Biochemist: A phenylalanine on a loop stands out in this largely helical site on the terminase small subunit, our target for a 64-residue minibinder.

The target sequence is: MSYKNIKVADLRKEIKSIEGARAKLVDRIQQAALACVYHAHKHGDVTLAIELCVSVGKGMKHESLRLWMEKFGPMVAKKESILSYSKGKVLEGVDLDSMMAAAEAMQWHEFETEKKAEAFSLDSLVASLLRKLDNAVKEGYEVNEEDAKIIAALRERKPSDAKAATKAGA

The starting binder is: SFQRLLARVLFNNAIPIRRFEAGASPEEFERETERVIQAEIRAGVSPDDIRMERRLLRLILRFL

Modelled complex:
Amino acid sequence: MSYKNIKVADLRKEIKSIEGARAKLVDRIQQAALACVYHAHKHGDVTLAIELCVSVGKGMKHESLRLWMEKFGPMVAKKESILSYSKGKVLEGVDLDSMMAAAEAMQWHEFETEKKAEAFSLDSLVASLLRKLDNAVKEGYEVNEEDAKIIAALRERKPSDAKAATKAGA
Amino acid sequence: SFQRLLARVLFNNAIPIRRFEAGASPEEFERETERVIQAEIRAGVSPDDIRMERRLLRLILRFL
């Protein structure tokens, strides 16, 4: 069909079809990426993850895919090698099933580096939440028993807990 | 340990929490965290752990 002769209704159908095809391709890449990450964890082999990054290529958000793999896999993003296996990022103390669940919930194409976003800090988040909870209690908020356990645990959290968990492969 | 559960909840939900702090709607936050929870359920996370996760996320939603 010539682009000069396409009817508006047919063009709208094609645009919707492209949107659907893109959504399907995004999902296929997600499933393949999950399999590549799992394979790297099980076998220490990042070659399939690299192949997927190459296949997605320049025409898509390959940077998002590569950094998503760095977050959830035993690998580091490198300019020269796309990804390199990182033994120090092996899941020590972190449940593999929980890590893969987080990876599944995080769509690769929506992934932005935490370094590019506003500085996100778990320490800052917890401090802010506790400060606002303290203010609410002063204003009459009644804390039930289960929430009190969560709040107590957040108060006992040390700034190094997140760092220690990451180091230990939590 | 309860500390490890809290760390995992904050780690697994880091992106929706960051977006909510940056002004994303409560509805977007609930939708995104529910996606994480459903994936955790499929992975076999216990109902008790999910219940605590939902409580922490509600505290974040309400007070942050």

Structural biologist: All the structures and binding outcomes here are computed, not measured. That phenylalanine is the target's Phe120. Every residue we number up to 64 is the binder's, and every higher one is the target's.

Biochemist: Does Arg8Lys + Leu10Arg + Glu40Trp disrupt association with the target?

Structural biologist: Yes, association is predicted to suffer. In the binder's first helix, Arg8 originally meets target Ser98 and Leu10 meets Leu122, while Glu40 in the second helix only grazes Ala101. The variant cannot be placed reliably. A charge beside hydrophobic Leu122 may be costly, but the trial isolates none of the changes.

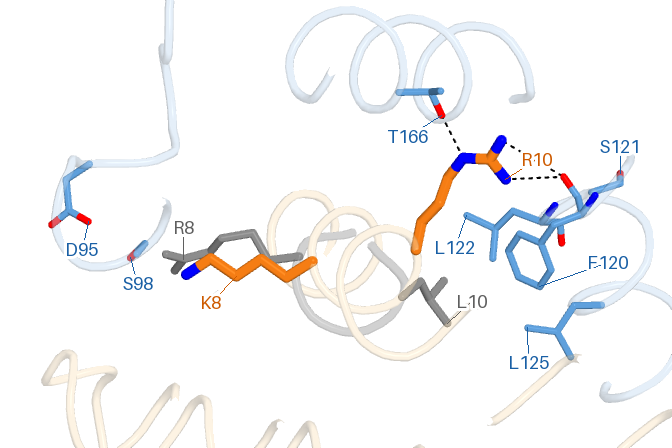
Leu10Arg and Arg8Lys near target Ser98, Phe120 and Leu122, with old side chains gray, new ones orange and target residues blue. Here and below, any dashes link polar atoms that lie close in one sampled model; only those that persist from model to model count as bonds in the text.

Biochemist: Does Leu64Tyr make the binder stick better?

Structural biologist: No, predicted binding is worse. The terminal leucine lies against target Leu125, Ser128 and Leu129. Tyrosine keeps the backbone hydrogen bond to Lys132 but loses Leu129, and binder Leu10 leaves Leu122. The larger ring probably fits this helical surface less well.

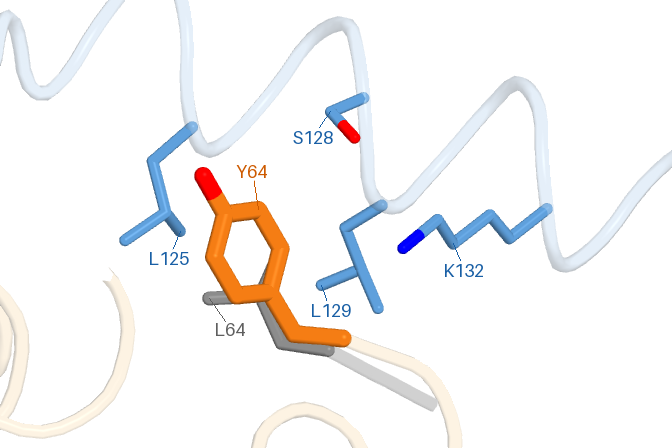
Leu64Tyr beside target Leu125, Ser128, Leu129 and Lys132.

Biochemist: Is the interaction likely to be reinforced by Phe2Ala + Leu59Ile + Phe63Thr?

Structural biologist: No, it is predicted to be severely undermined. Phe2, in the first helix, originally covers target Lys149, Ile150 and Ala153. In the third helix, Leu59 meets Asp147 and Ile150, and Phe63 meets Leu133, Ala136 and Tyr141. No trustworthy arrangement emerges for the variant. Removing both rings plausibly sacrifices hydrophobic burial, though the blame cannot be divided.

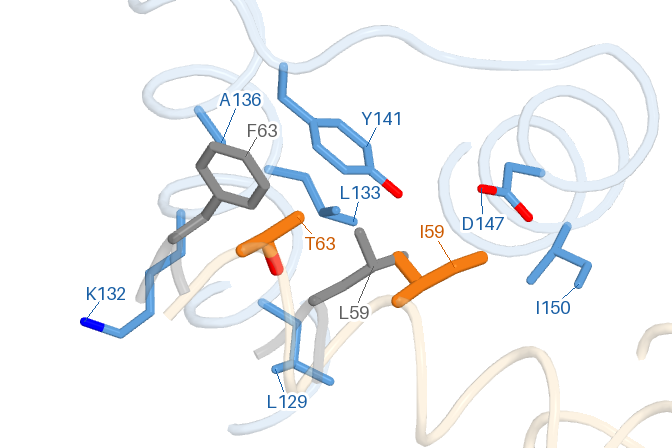
Phe63Thr and Leu59Ile near target Leu133, Tyr141, Asp147 and Ile150.

Biochemist: Is Arg18Thr bad news for binding?

Structural biologist: Neither good nor bad, by the prediction. Arg18, in the first helix, rests against target Phe120, whereas threonine merely brushes Ser121, and binder Leu59 loses Ile150. The arginine seems dispensable.

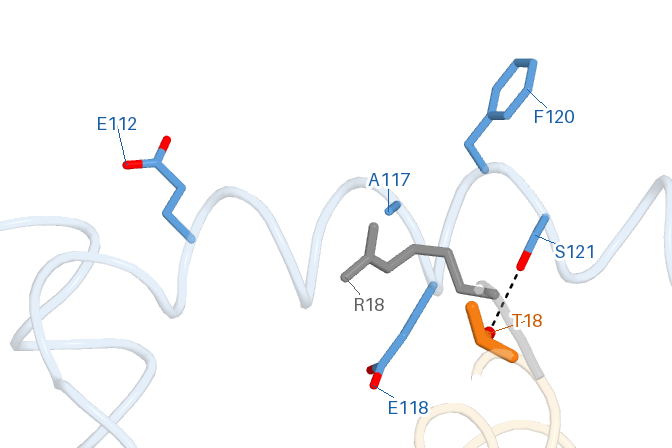
Arg18Thr near target Phe120 and Ser121.

Biochemist: Does Arg35Tyr disrupt association?

Structural biologist: No, modelled association is essentially unaffected. Arg35, in the second helix, hydrogen-bonds to the backbone of target Ala105, while tyrosine only skims Ala105 and Gln107. That bond apparently adds little, perhaps because water can replace it.

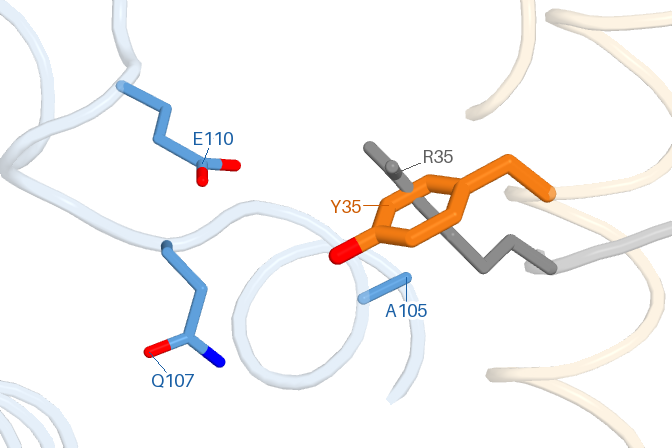
Arg35Tyr near target Ala105, Gln107 and Glu110.

Biochemist: Does the binder stick better with Arg8Tyr + Arg18Thr + Ala39Ile?

Structural biologist: No, predicted binding stays roughly where it was. Tyr8 still meets target Ser98, Ile39 in the second helix still meets Glu104, and Thr18 hardly reaches Phe120. Binder Gln3 loses its hydrogen bond to the Ala153 backbone, and Leu56 leaves Ile150. The starting design remains the current lead.

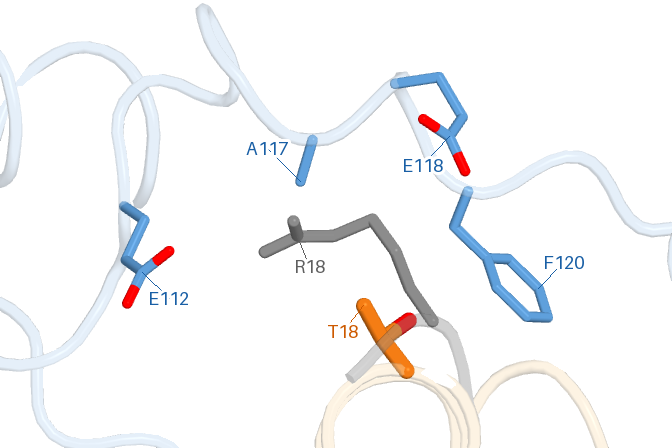
Arg18Thr near target Glu112, Ala117, Glu118 and Phe120.

Biochemist: Is Ala14Glu likely to reinforce the interaction?

Structural biologist: Yes, it is predicted to be reinforced. Ala14, in the first helix, touches target Phe120. Glutamate keeps that contact and adds a salt bridge to Lys71. The backbone of binder Phe11 also hydrogen-bonds to Lys71, Arg4 reaches Gly93 and Leu10 reaches Arg157, although Leu59 leaves Ile150. Charge pairing probably drives the gain, and Ala14Glu joins the current lead.

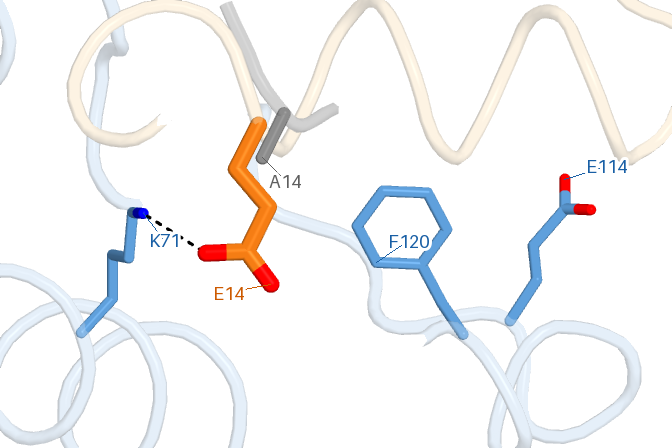
Ala14Glu with target Lys71, Glu114 and Phe120.

Biochemist: Is Phe63Val bad news?

Structural biologist: Yes, very bad news for predicted binding. Valine retains target Leu133 and Ala136 but misses Tyr141, and neighbouring Leu64 loses Ser128 and Leu129. Binder Leu10 trades Arg157 for Leu125 and Leu129, and Phe11 gains Phe120, without compensating. This patch seems to need the reach of the aromatic ring.

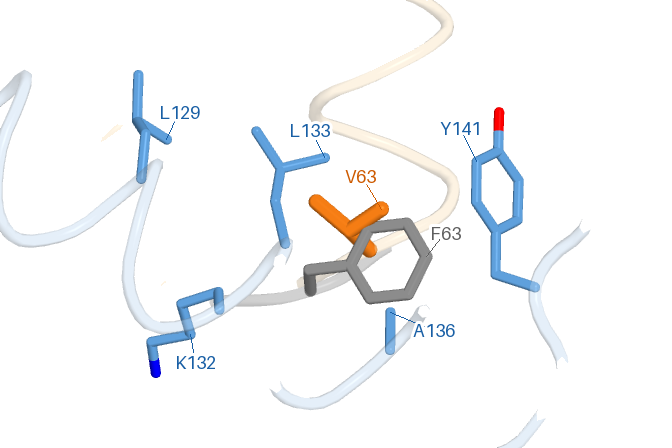
Phe63Val with target Leu133, Ala136 and Tyr141.

Biochemist: Does Arg18Glu disrupt association?

Structural biologist: Yes, computed association is weaker. The contacts don't explain it: glutamate still touches target Phe120, binder Asn12 gains a hydrogen bond to Ser98, and Leu64 settles against Lys132. Since threonine is tolerated here, I suspect the added negative charge, with target Glu112 nearby, more than the missing arginine.

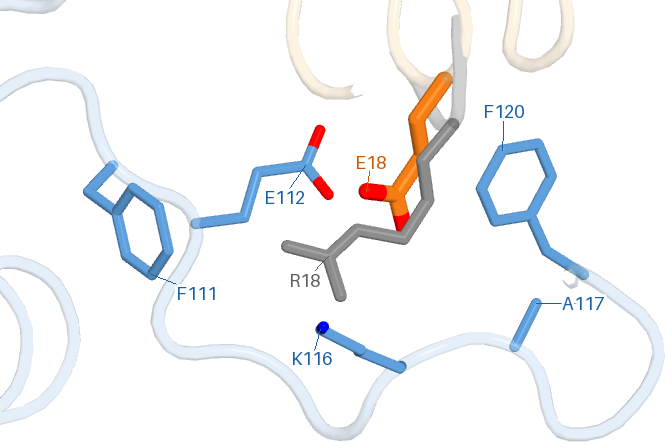
Arg18Glu near target Glu112, Lys116 and Phe120.

Biochemist: Does Phe2Met make the binder stick better?

Structural biologist: Yes, it improves predicted binding. Methionine keeps target Ile150 and Ala153 and gives up Lys149, so no new contact accounts for the gain. A flexible hydrophobic chain may simply fit more comfortably than a rigid ring. The current lead now carries Phe2Met + Ala14Glu.

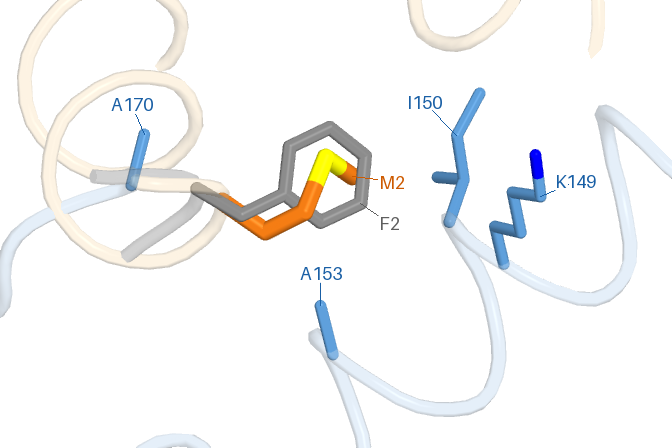
Phe2Met beside target Lys149, Ile150 and Ala153.

Biochemist: Is the interaction likely to be reinforced by Leu6Val?

Structural biologist: No, it is expected to stay as it is. Leu6, in the first helix, touches target Ala153 and Leu154, and valine keeps only Leu154. Binder Gln3 switches its hydrogen bond from the Ala153 backbone to Glu156, and Met52 gains Glu146. A smaller hydrophobic residue seems sufficient, but the current lead keeps leucine.

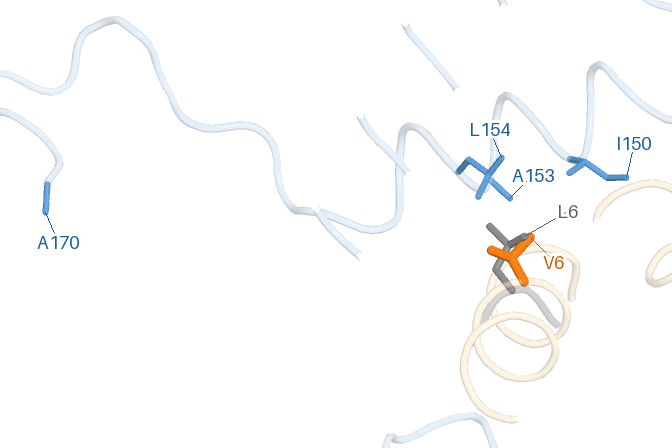
Leu6Val near target Ile150, Ala153 and Leu154.

Biochemist: Is Phe11Leu bad news for binding?

Structural biologist: Yes, the prediction is bad news. In the current lead, Phe11 reaches from the first helix to target Lys71, Leu91 and Met99, with its backbone bonded to Lys71. Leucine loses all of these and touches Thr166 instead. Despite gains at binder Gln3 and Leu6, Leu10 loses Arg157 and Pro16 loses Met106. The broad ring probably anchors this region.

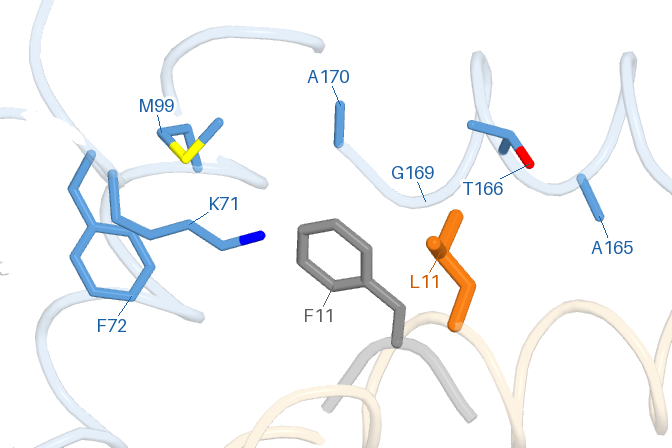
Phe11Leu with target Lys71, Phe72, Met99 and Thr166.

Biochemist: Does Leu6Glu disrupt association?

Structural biologist: Yes, predicted association is strongly disrupted. Glutamate keeps target Leu154 and loses Ala153, as valine does. Binder Gln3 loses its bond to Ala153 and Glu14 leaves Leu122, while Phe11 gains Phe72. Given that valine is tolerated, the likely cost is stripping water from a carboxylate against a hydrophobic surface.

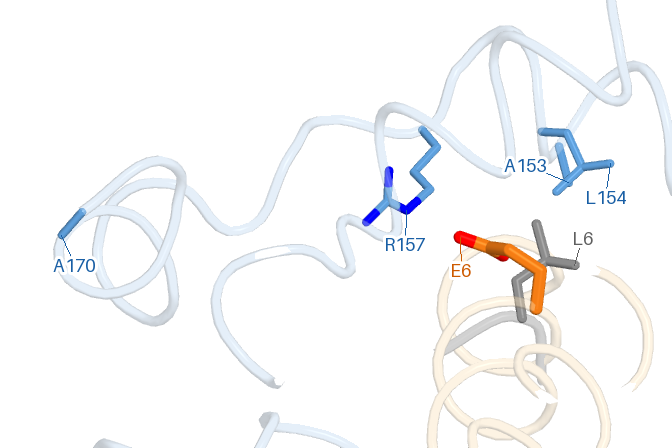
Leu6Glu near target Ala153, Leu154 and Arg157.

Biochemist: Does the binder stick better with Arg62Val?

Structural biologist: No, modelled binding stays about level. Arg62, in the third helix, leans on target Tyr141, while valine finds no lasting partner. Binder Pro16 also loses Met106, and Arg35 loses a salt bridge to Glu110. These contacts appear peripheral, and the current lead stands.

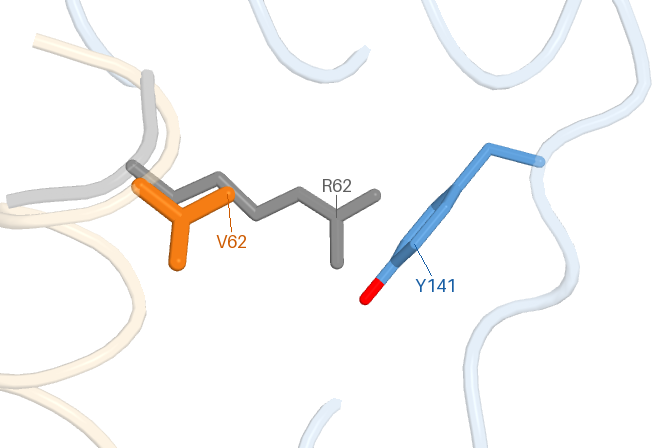
Arg62Val beside target Tyr141.

Biochemist: Is Leu10Tyr + Phe63Ile + Leu64Tyr likely to reinforce the interaction?

Structural biologist: No, it is predicted to be undermined. Tyr10 keeps target Leu122 and trades Arg157 for Phe120, Leu125 and Val126. Ile63 retains the phenylalanine's partners and adds Leu129 and Lys132. Tyr64 keeps Leu129 but exchanges Leu125 and Ser128 for Lys132. Among other shifts, binder Glu21 bonds to Ser128 and Ile17 leaves Leu125. Wider contact need not mean better fit. Leu64Tyr is unfavorable alone and may contribute, but its share here is unknown.

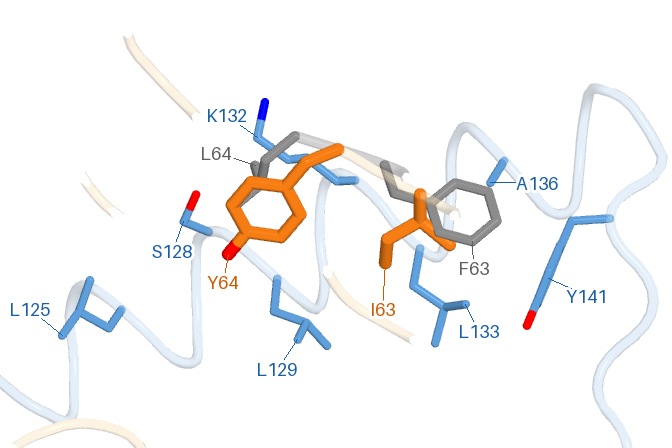
Phe63Ile and Leu64Tyr with target Leu129, Lys132, Leu133 and Tyr141.

Biochemist: Is Leu6Val + Arg18Ile + Glu21Ala bad news?

Structural biologist: No, it is good news for predicted binding. Val6 keeps target Ala153 and Leu154, and Ile18 keeps Phe120. Ala21, also in the first helix, retains Phe120 and adds Leu125. Binder Ala22 gains Phe120, Ile17 gains Leu122 and Gln3 switches its bond to Glu156, while Phe11 loses Leu91 and Pro16 loses Met106. Leu6Val alone is neutral, so a less charged face toward Phe120 plausibly helps, though neither of the other changes is isolated. All three join the current lead.

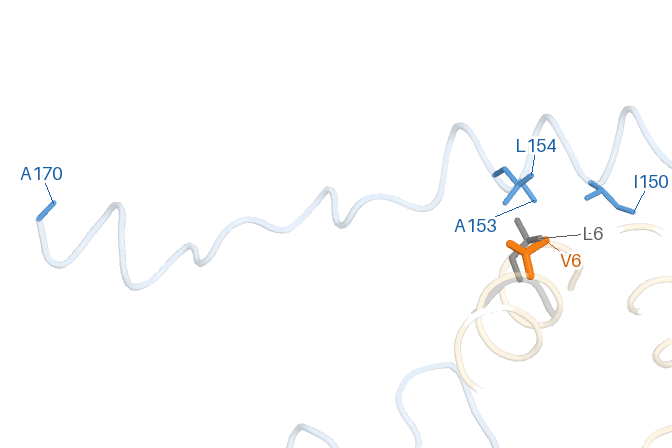
Leu6Val with target Ile150, Ala153 and Leu154.

Biochemist: Which design comes out best overall?

Structural biologist: The one carrying Phe2Met + Leu6Val + Ala14Glu + Arg18Ile + Glu21Ala. It is predicted to bind far better than the start, and its interface is modelled with confidence.

Its sequence is: SMQRLVARVLFNNEIPIIRFAAGASPEEFERETERVIQAEIRAGVSPDDIRMERRLLRLILRFL

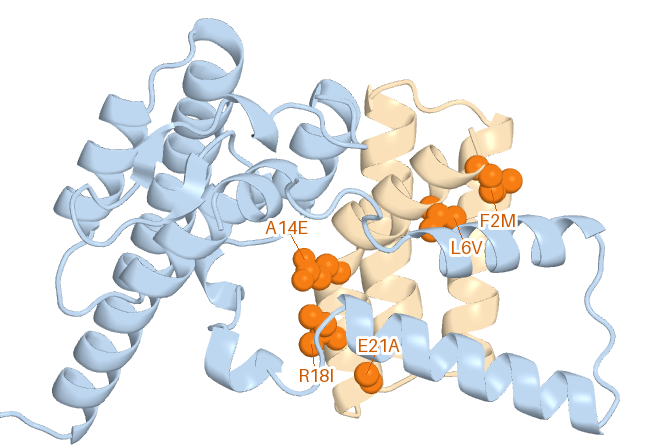
The whole final complex, with the target pale blue, the binder pale orange and side chains that differ from the start as orange spheres.

Biochemist: What does this target want from a binder?

Structural biologist: The predictions favor phenylalanine at binder position 63, against target Leu133, Ala136 and Tyr141, and at position 11, against Lys71 and Met99. They favor glutamate at 14 to pair with Lys71. Along the target helix bearing Ile150, Ala153 and Leu154, they prefer methionine at 2 and leucine or valine at 6. Leucine suits position 64, and nonpolar residues at 18 and 21 appear to suit Phe120, although that evidence comes from combined changes. The arginines at 35 and 62 look replaceable.

The predictions argue against glutamate at 6 or 18, smaller aliphatic residues in place of the rings at 11 and 63, and tyrosine at 64. Among single changes, a charge at 6 and a short side chain at 63 carry the heaviest predicted costs.